A binder for this site on L-2,4-diaminobutyric acid acetyltransferase faced a mixed chemical problem: a polar stretch of loops and strands, with backbone groups available for hydrogen bonding, lay beside a helix and strand bearing both nonpolar and charged side chains. The starting minibinder, 68 residues long, met this surface with an N-terminal loop and two helices. All structures and effects described here were predicted by a model, and none was tested experimentally.

Target sequence: MTRESISCRKPQKEDGAAVWRLVKETGTLDLNSVYCYILLCDYFKETCVIAEADGEIAGFVSAFRPPEHPDRLFVWQIAVSPGKQRRGIGRMLLQELLSRVEPDTIRHIEATISPSNAASRALFLSLAKREKLECHWSAGYRTSLFPAEQAHEEELLYKLGPLSDQSAVR

Starting binder: SNINAPAGDFSKEEKVELTEDLLEQMNRQFEEKLKAAKKSGESVEEVIEERKEKLKISEIMYLSALAQ

Folding the sequences together gives this model.
Amino acid sequence: MTRESISCRKPQKEDGAAVWRLVKETGTLDLNSVYCYILLCDYFKETCVIAEADGEIAGFVSAFRPPEHPDRLFVWQIAVSPGKQRRGIGRMLLQELLSRVEPDTIRHIEATISPSNAASRALFLSLAKREKLECHWSAGYRTSLFPAEQAHEEELLYKLGPLSDQSAVR
Amino acid sequence: SNINAPAGDFSKEEKVELTEDLLEQMNRQFEEKLKAAKKSGESVEEVIEERKEKLKISEIMYLSALAQ
Repeated sequence: MTRESISCRKPQKEDGAAVWRLVKETGTLDLNSVYCYILLCDYFKETCVIAEADGEIAGFVSAFRPPEHPDRLFVWQIAVSPGKQRRGIGRMLLQELLSRVEPDTIRHIEATISPSNAASRALFLSLAKREKLECHWSAGYRTSLFPAEQAHEEELLYKLGPLSDQSAVR
Repeated sequence: SNINAPAGDFSKEEKVELTEDLLEQMNRQFEEKLKAAKKSGESVEEVIEERKEKLKISEIMYLSALAQ
């Protein structure tokens, strides 16, 4: 009777500071302002997930439905506490996010991932494999969109789906 | 970067296997696109150029999985 080691929930605006600290703690993710995380946790709570381990925030995923393409769910950031890696928290965050998608409203799950980012690619592809979804990738944000003083590898657009053809998830 | 999954959740072998599966899927997708372009009578040059560009990127993906 010890299944409570990791649990998922929707964020609230009061979580923003703790989420910001989590992202900062990873050391590898782009850190947005605390205000950005407060807004995400408040206005986008329905498409974000917090994972808690041992009563502490251990993971976070942010996502949104693009206004001009509401049939897509764009996954922006996934953060897992460095001390809690290898416990499947990234997978749990994505599975929880997918479980909250209303049937017939989302056709594709999207993310941008740089060619050299093997960890994010593996996580996203493992989701596609588990859910038996096709995966297509194409150009997304080319290096030229980024200012020269902020040199940045291109971000490729990954699309998983279509979800509406998922058979028989009872 | 702007998109990151947590590091360390996958072994090098898993990262390589998943990447190889993606590239195999991409090859099947291109074969289908090429067949469709030939059947419609449309130019195949755009499909071939896209494939060449993706193959260059695929090498980076494969090498990144091996480097872990």

The first candidate carried N2Q/T19D/S64N/A67N, and predicted binding was stronger. Binder Asn2 had only rested against target Asp30, whereas Gln2 hydrogen-bonded to the target's Asp30, Gln77 and Ile78 backbone. Binder Asp19 turned a hydrogen bond with target Arg121 into a salt bridge. The binder's Asn64 lost serine's bond to that arginine, and position 67 still made no steady contact. The new polar pairings plausibly helped, though none was isolated. This became the current lead.

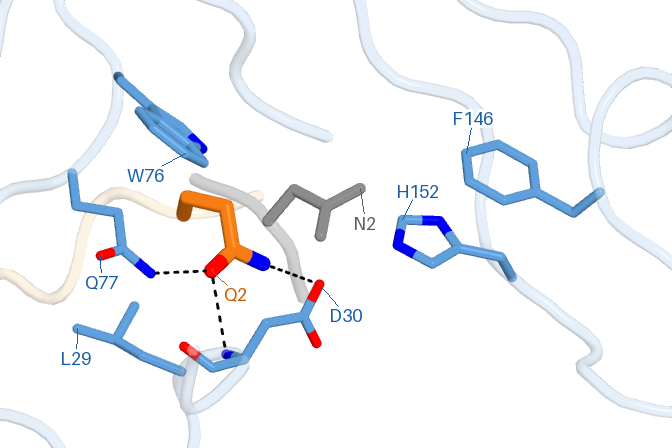
N2Q near target Asp30, Trp76 and Gln77, with the old side chain gray, the new one orange and target residues blue. Dashes in these pictures mark polar contacts in a single prediction; the discussion ignores those that don't recur across predictions.

Applied to that lead, P6I/F10D/L18M/Q25H made predicted binding far weaker. The candidate could not be placed reliably, so its contacts were unknown. Binder Phe10 had covered target Ala122, Leu123 and Ser126, a largely nonpolar patch that probably suited a carboxylate poorly.

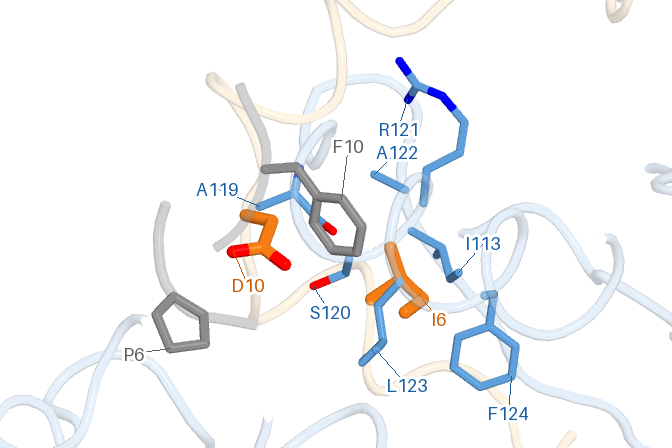
F10D and P6I, overlaid on the lead's pose, near target Ala119, Ala122 and Leu123.

With N4H/G8A/D9Y/F10D, predicted affinity decreased sharply, and again no dependable pose emerged. Besides removing the phenyl ring, these swaps replaced binder Asn4, which had fitted against target Thr26 and Leu29 and hydrogen-bonded to target Thr28. A bulkier histidine may have disturbed that fit.

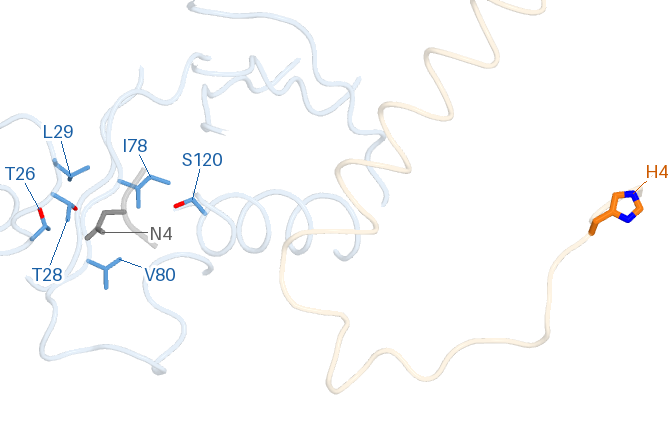
N4H, overlaid on the lead's pose, among target Thr26, Thr28, Leu29 and Ile78.

Q2N/N4Q/N64A left predicted binding about the same. Binder Gln4 lost the hydrogen bond to target Thr28, and binder Ala64 lost one to the target's Pro115 backbone. Binder positions 2 and 4 both kept their backbone pairing with target Ile78, which may have mattered more than either lost bond.

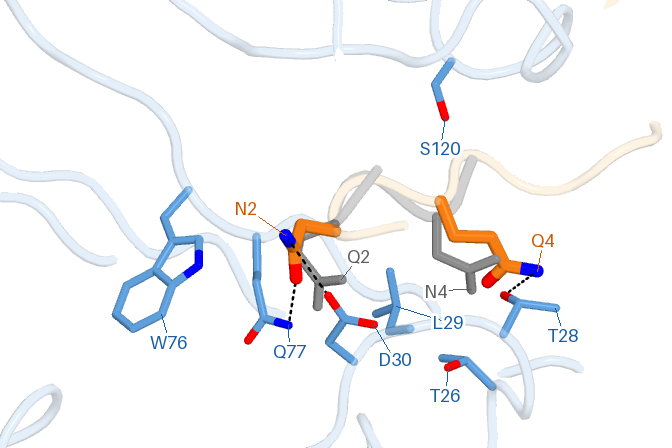
Q2N and N4Q beside target Thr28, Leu29, Asp30 and Gln77.

Predicted affinity was also essentially unchanged by Q2N/D21E/N64S. Binder Glu21 preserved aspartate's salt bridge to target Lys129. The binder's Asn2 now merely touched target Asp30, while its Ser64 regained the bond to target Arg121. Since two of these swaps restored starting residues, Gln2 and Asn64 seemed dispensable to the binder's earlier gain.

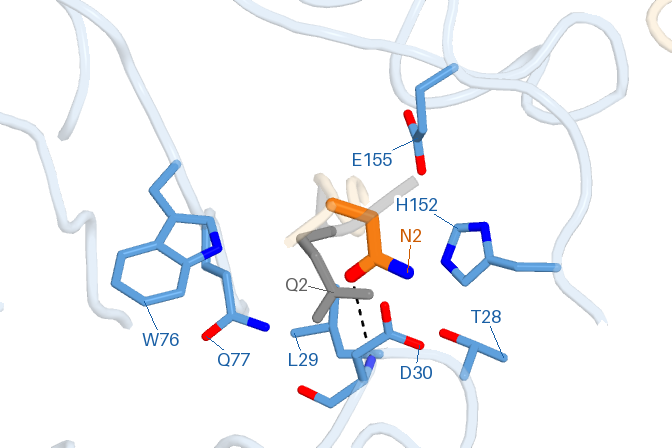
Q2N with target Asp30, Trp76 and Gln77.

The candidate K15L/E32R/I57T matched the current lead in predicted binding. Binder Leu15 kept lysine's contact with target Ala118 but not Ala122, binder Thr57 still lay against target Trp137, and binder position 32 remained without a steady partner. The lead was retained.

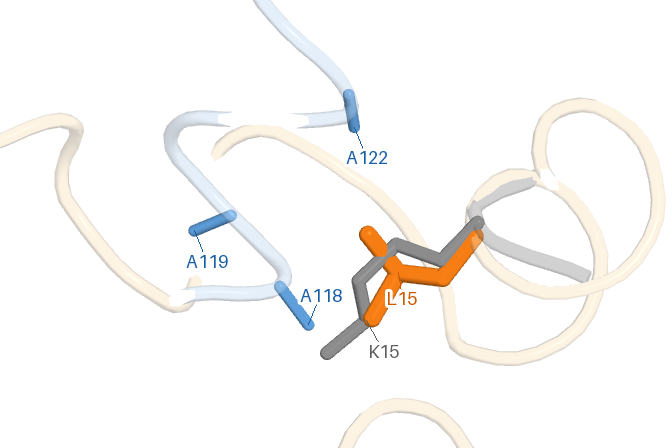
K15L beside target Ala118, Ala119 and Ala122.

After Q2V/N4H/G8W/Q25H, predicted binding was much weaker, with no trustworthy placement. Valine lacked the amide that binder Gln2 had offered target Asp30 and Gln77, while histidine and tryptophan added bulk to the binder's loop. Any of these might have unseated it.

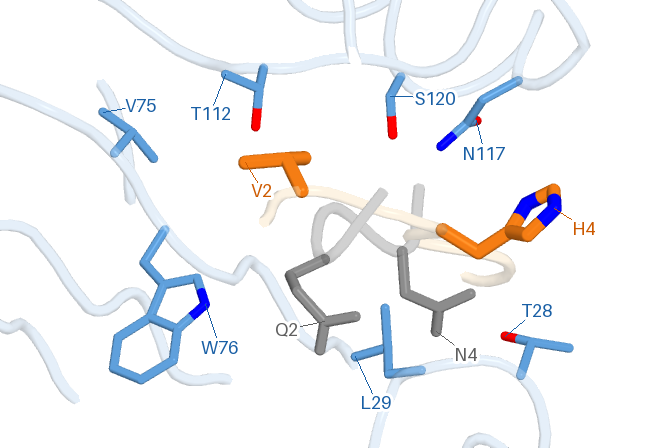
Q2V and N4H near target Thr28, Leu29, Trp76 and Asn117.

F10R/K54R/I57V/A65G brought a large decrease in predicted affinity, and the binding pose was uncertain. Arginine, like aspartate before it, put a charge where binder Phe10 had met target Ala122 and Leu123, a likely mismatch. The binder's Lys54 and Ile57 had both leaned on target Trp137, so their replacement could also have contributed.

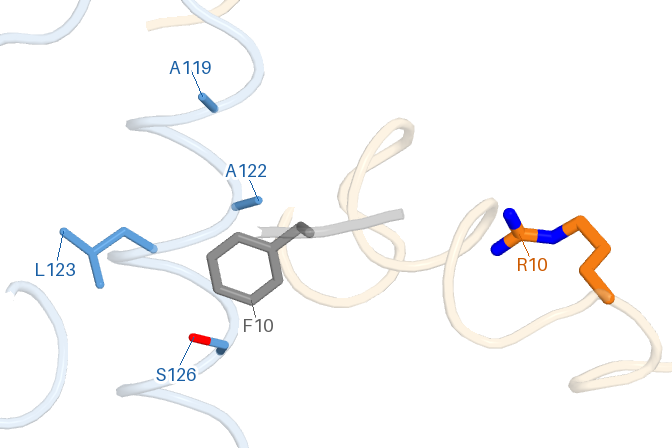
F10R, overlaid on the lead's pose, against target Ala122, Leu123 and Ser126.

With E13K/K15L/S58F, predicted affinity increased greatly. Binder Leu15 touched target Ala118, a reasonable nonpolar match, and binder Ser1 traded a backbone bond to target Glu155 for bonds to target Asp30. Yet K15L had brought no gain in different company, and neither Lys13 nor Phe58 of the binder made steady contact, so the contacts did not explain so large a change. This became the current lead, carrying the first candidate's swaps too.

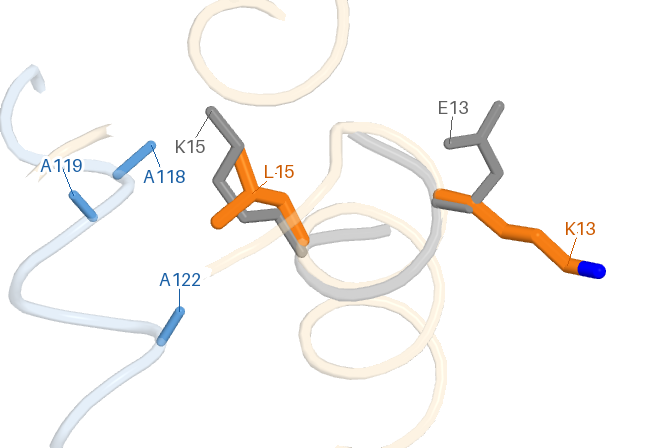
K15L and E13K with target Ala118, Ala119 and Ala122.

On the new lead, L15E/L22V/Q29T gave far weaker predicted binding. Binder Leu22 had spanned target Leu125, Cys135 and Trp137, but the shorter valine reached only the first, probably leaving that hydrophobic patch underfilled. Binder Thr29 bonded to target His136 in place of the Cys135 backbone, and binder position 15 shifted from target Ala118 to Ala122.

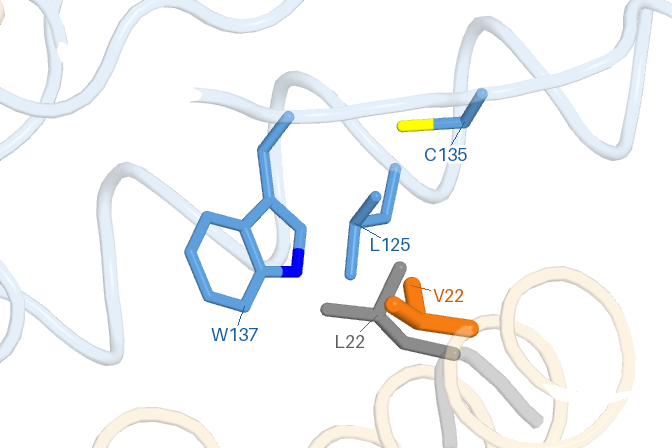
L22V facing target Leu125, Cys135 and Trp137.

Predicted affinity decreased with P6I/A7L/D19E/Q25N. Binder Glu19 kept the salt bridge to target Arg121, but binder Asn25, a carbon shorter than glutamine, no longer reached the target's Cys135 backbone. Binder Ile6 held target Val80 while losing Gln85. Shorter reach and a less rigid loop were both plausible costs.

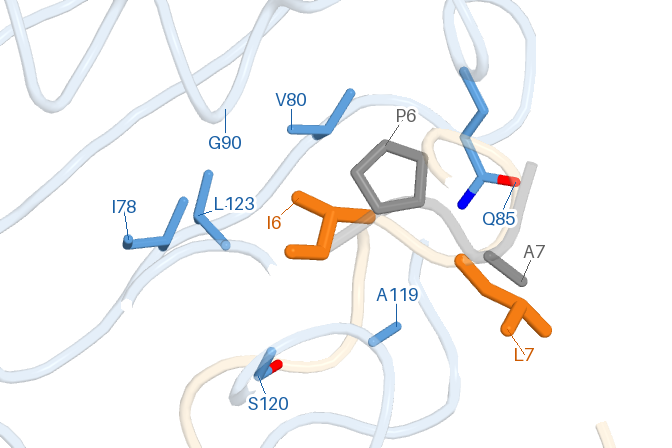
P6I and A7L near target Val80, Gln85 and Ala119.

For N4D/D9H/L22Q, predicted binding was far weaker, and no reliable complex was obtained. Binder Asp4 introduced a charge where a neutral amide had met target Thr28 and Leu29, and binder Gln22 offered a polar group to the patch around target Leu125. Either could have been costly to bury.

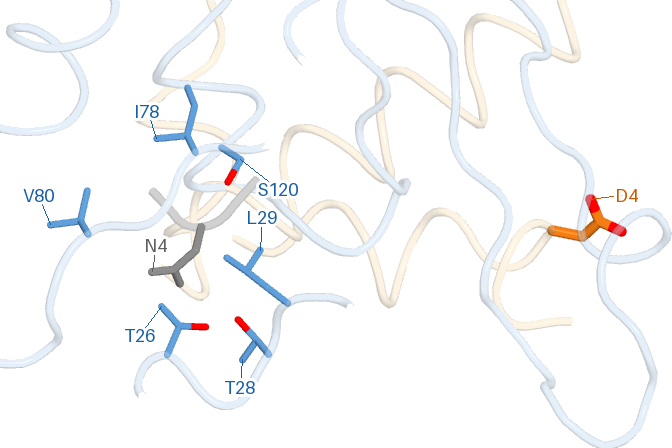
N4D, overlaid on the lead's pose, near target Thr26, Thr28 and Leu29.

D9P/L18F/Q68F weakened predicted binding. Binder Pro9 lost aspartate's hydrogen bond to the target's Arg86 backbone, and binder Ser1 let go of target Asp30. Binder Phe18 touched the same target residues as leucine had (Ala122, Leu125 and Ser126), while binder position 68 moved from target Ala118 to Ala119. The lost loop bonds offered one possible explanation.

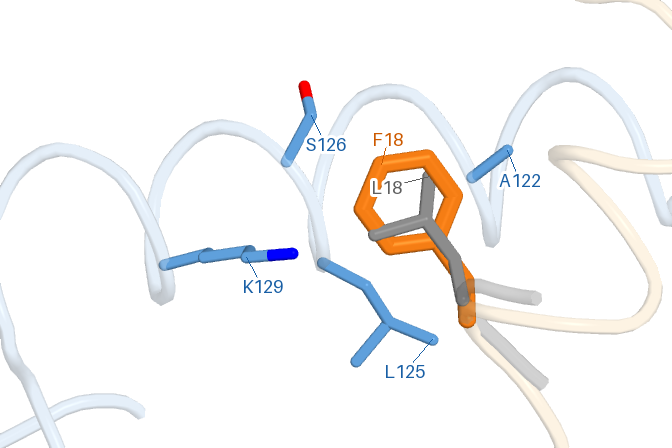
L18F against target Ala122, Leu125, Ser126 and Lys129.

F10I/L22F/M26V decreased predicted affinity steeply. Binder Ile10 retained only target Ala122, leaving Leu123 and Ser126 uncovered. Binder Phe22 kept leucine's partners and added target Tyr158, and binder Val26 still met target Trp137. All three swaps stayed hydrophobic, suggesting that shape mattered as well as nonpolar character.

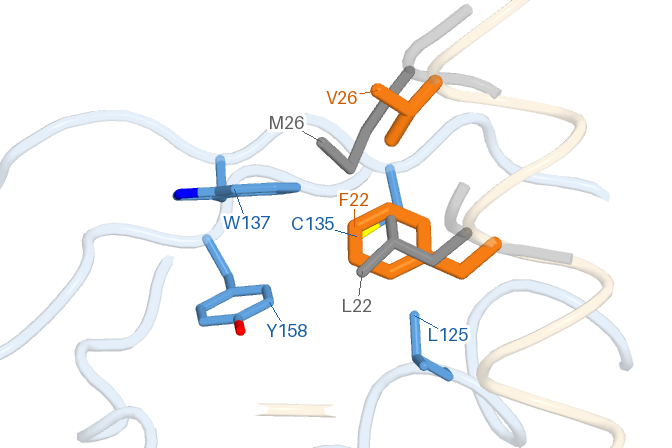
L22F and M26V beside target Leu125, Cys135, Trp137 and Tyr158.

Predicted binding was much weaker for A5I/L15Y/L22N. Binder Ile5 reached target Val80 but lost alanine's backbone bond to target Ser120, perhaps because its bulk displaced the loop. Binder Asn22 gave up target Cys135 and Trp137. The wider footprint of binder Tyr15, across target Ala118, Ala119 and Ala122, evidently did not compensate.

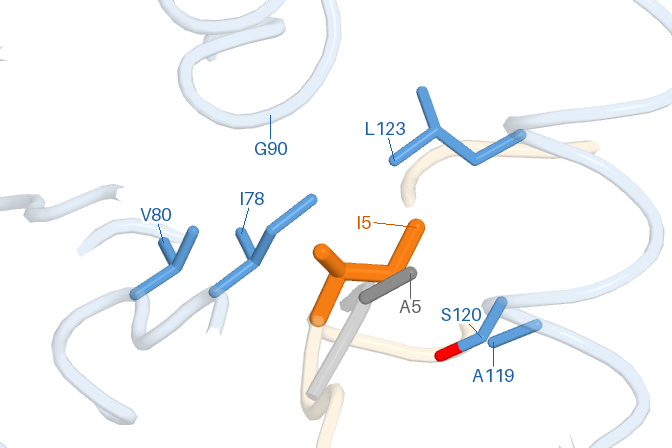
A5I among target Val80, Ala119, Ser120 and Leu123.

The candidate I3Q/P6S/F10I/L18H showed decreased predicted affinity. Binder Gln3 added a hydrogen bond to the target's backbone at Thr112, and binder Ser6 did so at Ala119 and Ser120, but left target Val80 and Gln85. The binder's His18 kept leucine's partners, while its Ile10 again touched only target Ala122. The new polar bonds apparently failed to repay the lost packing.

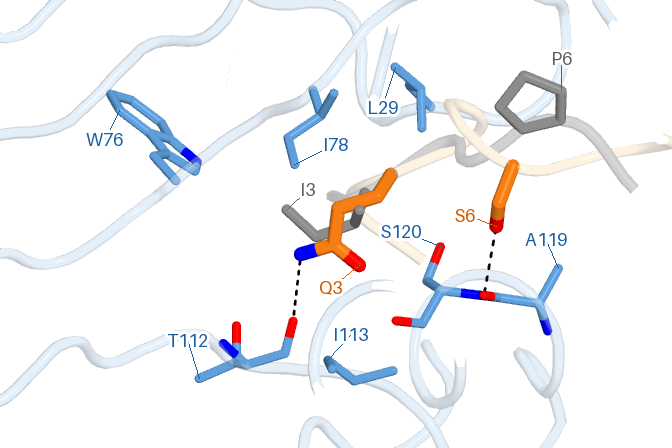
I3Q and P6S near target Ile78, Thr112, Ala119 and Ser120.

With L18Y/D19H/L22M/Q29R, predicted binding became far weaker. Binder His19 reduced the salt bridge with target Arg121 to a hydrogen bond and packing. Binder Tyr18 lost target Ala122, and binder Met22 exchanged target Cys135 for Arg121 and Tyr158, while binder Arg29 kept glutamine's contacts. Lost charge pairing and altered packing probably both counted.

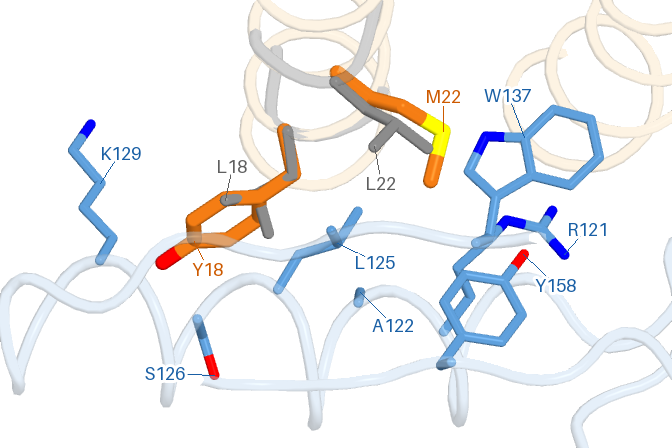
L22M and L18Y with target Arg121, Ala122, Leu125 and Trp137.

Q2I/A5G/P6I/Q29H led to a decrease in predicted affinity. Binder Ile2 kept the backbone pairing with target Ile78 but lost the bonds to target Asp30 and Gln77. Binder Gly5 gave up alanine's seat on target Ala119, Ser120 and Leu123, possibly loosening the loop, and binder His29 bonded to target His136 instead of the Cys135 backbone.

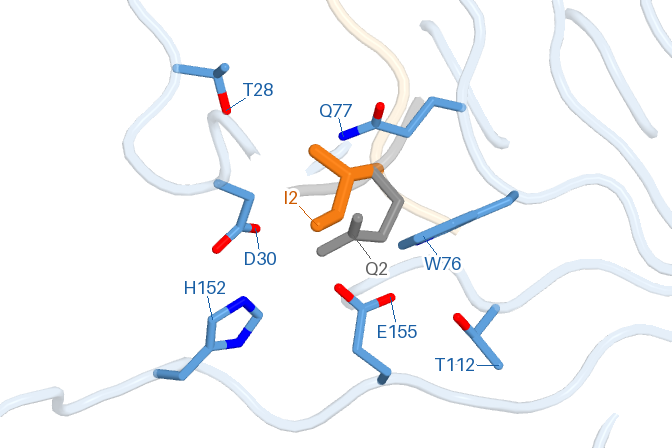
Q2I near target Asp30, Trp76 and Gln77.

The best design overall combined N2Q/T19D/S64N/A67N with E13K/K15L/S58F. Its interface was modelled with confidence, and its predicted binding was far stronger than the starting binder's.

Final binder: SQINAPAGDFSKKELVELDEDLLEQMNRQFEEKLKAAKKSGESVEEVIEERKEKLKIFEIMYLNALNQ

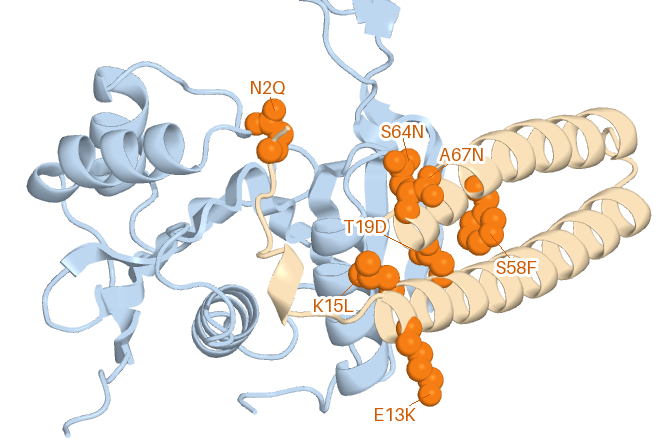
The whole final complex, with the target pale blue, the binder pale orange and side chains that differ from the start as orange spheres.

Taken together, the predictions favored a binder loop that paired its backbone with target Ile78, using neutral amides at positions 2 and 4, isoleucine at 3, a small alanine at 5, proline at 6 and aspartate at 9. They favored binder Phe10 and Leu18 over the target helix around Ala122, and binder Leu22 against target Leu125, Cys135 and Trp137, with the binder's Met26, Lys54, Ile57 and Met61 surrounding that tryptophan. At the rim, acidic binder residues at 19 and 21 paired with target Arg121 and Lys129, and binder glutamines at 25 and 29 reached the target's Cys135 backbone.

Because swaps always came in groups, these preferences remained inferences. The clearest things to avoid were a charge at binder position 10, histidine or aspartate at 4, and replacement of Leu22: whether smaller, larger or polar, every substitute there belonged to a candidate with far weaker predicted binding.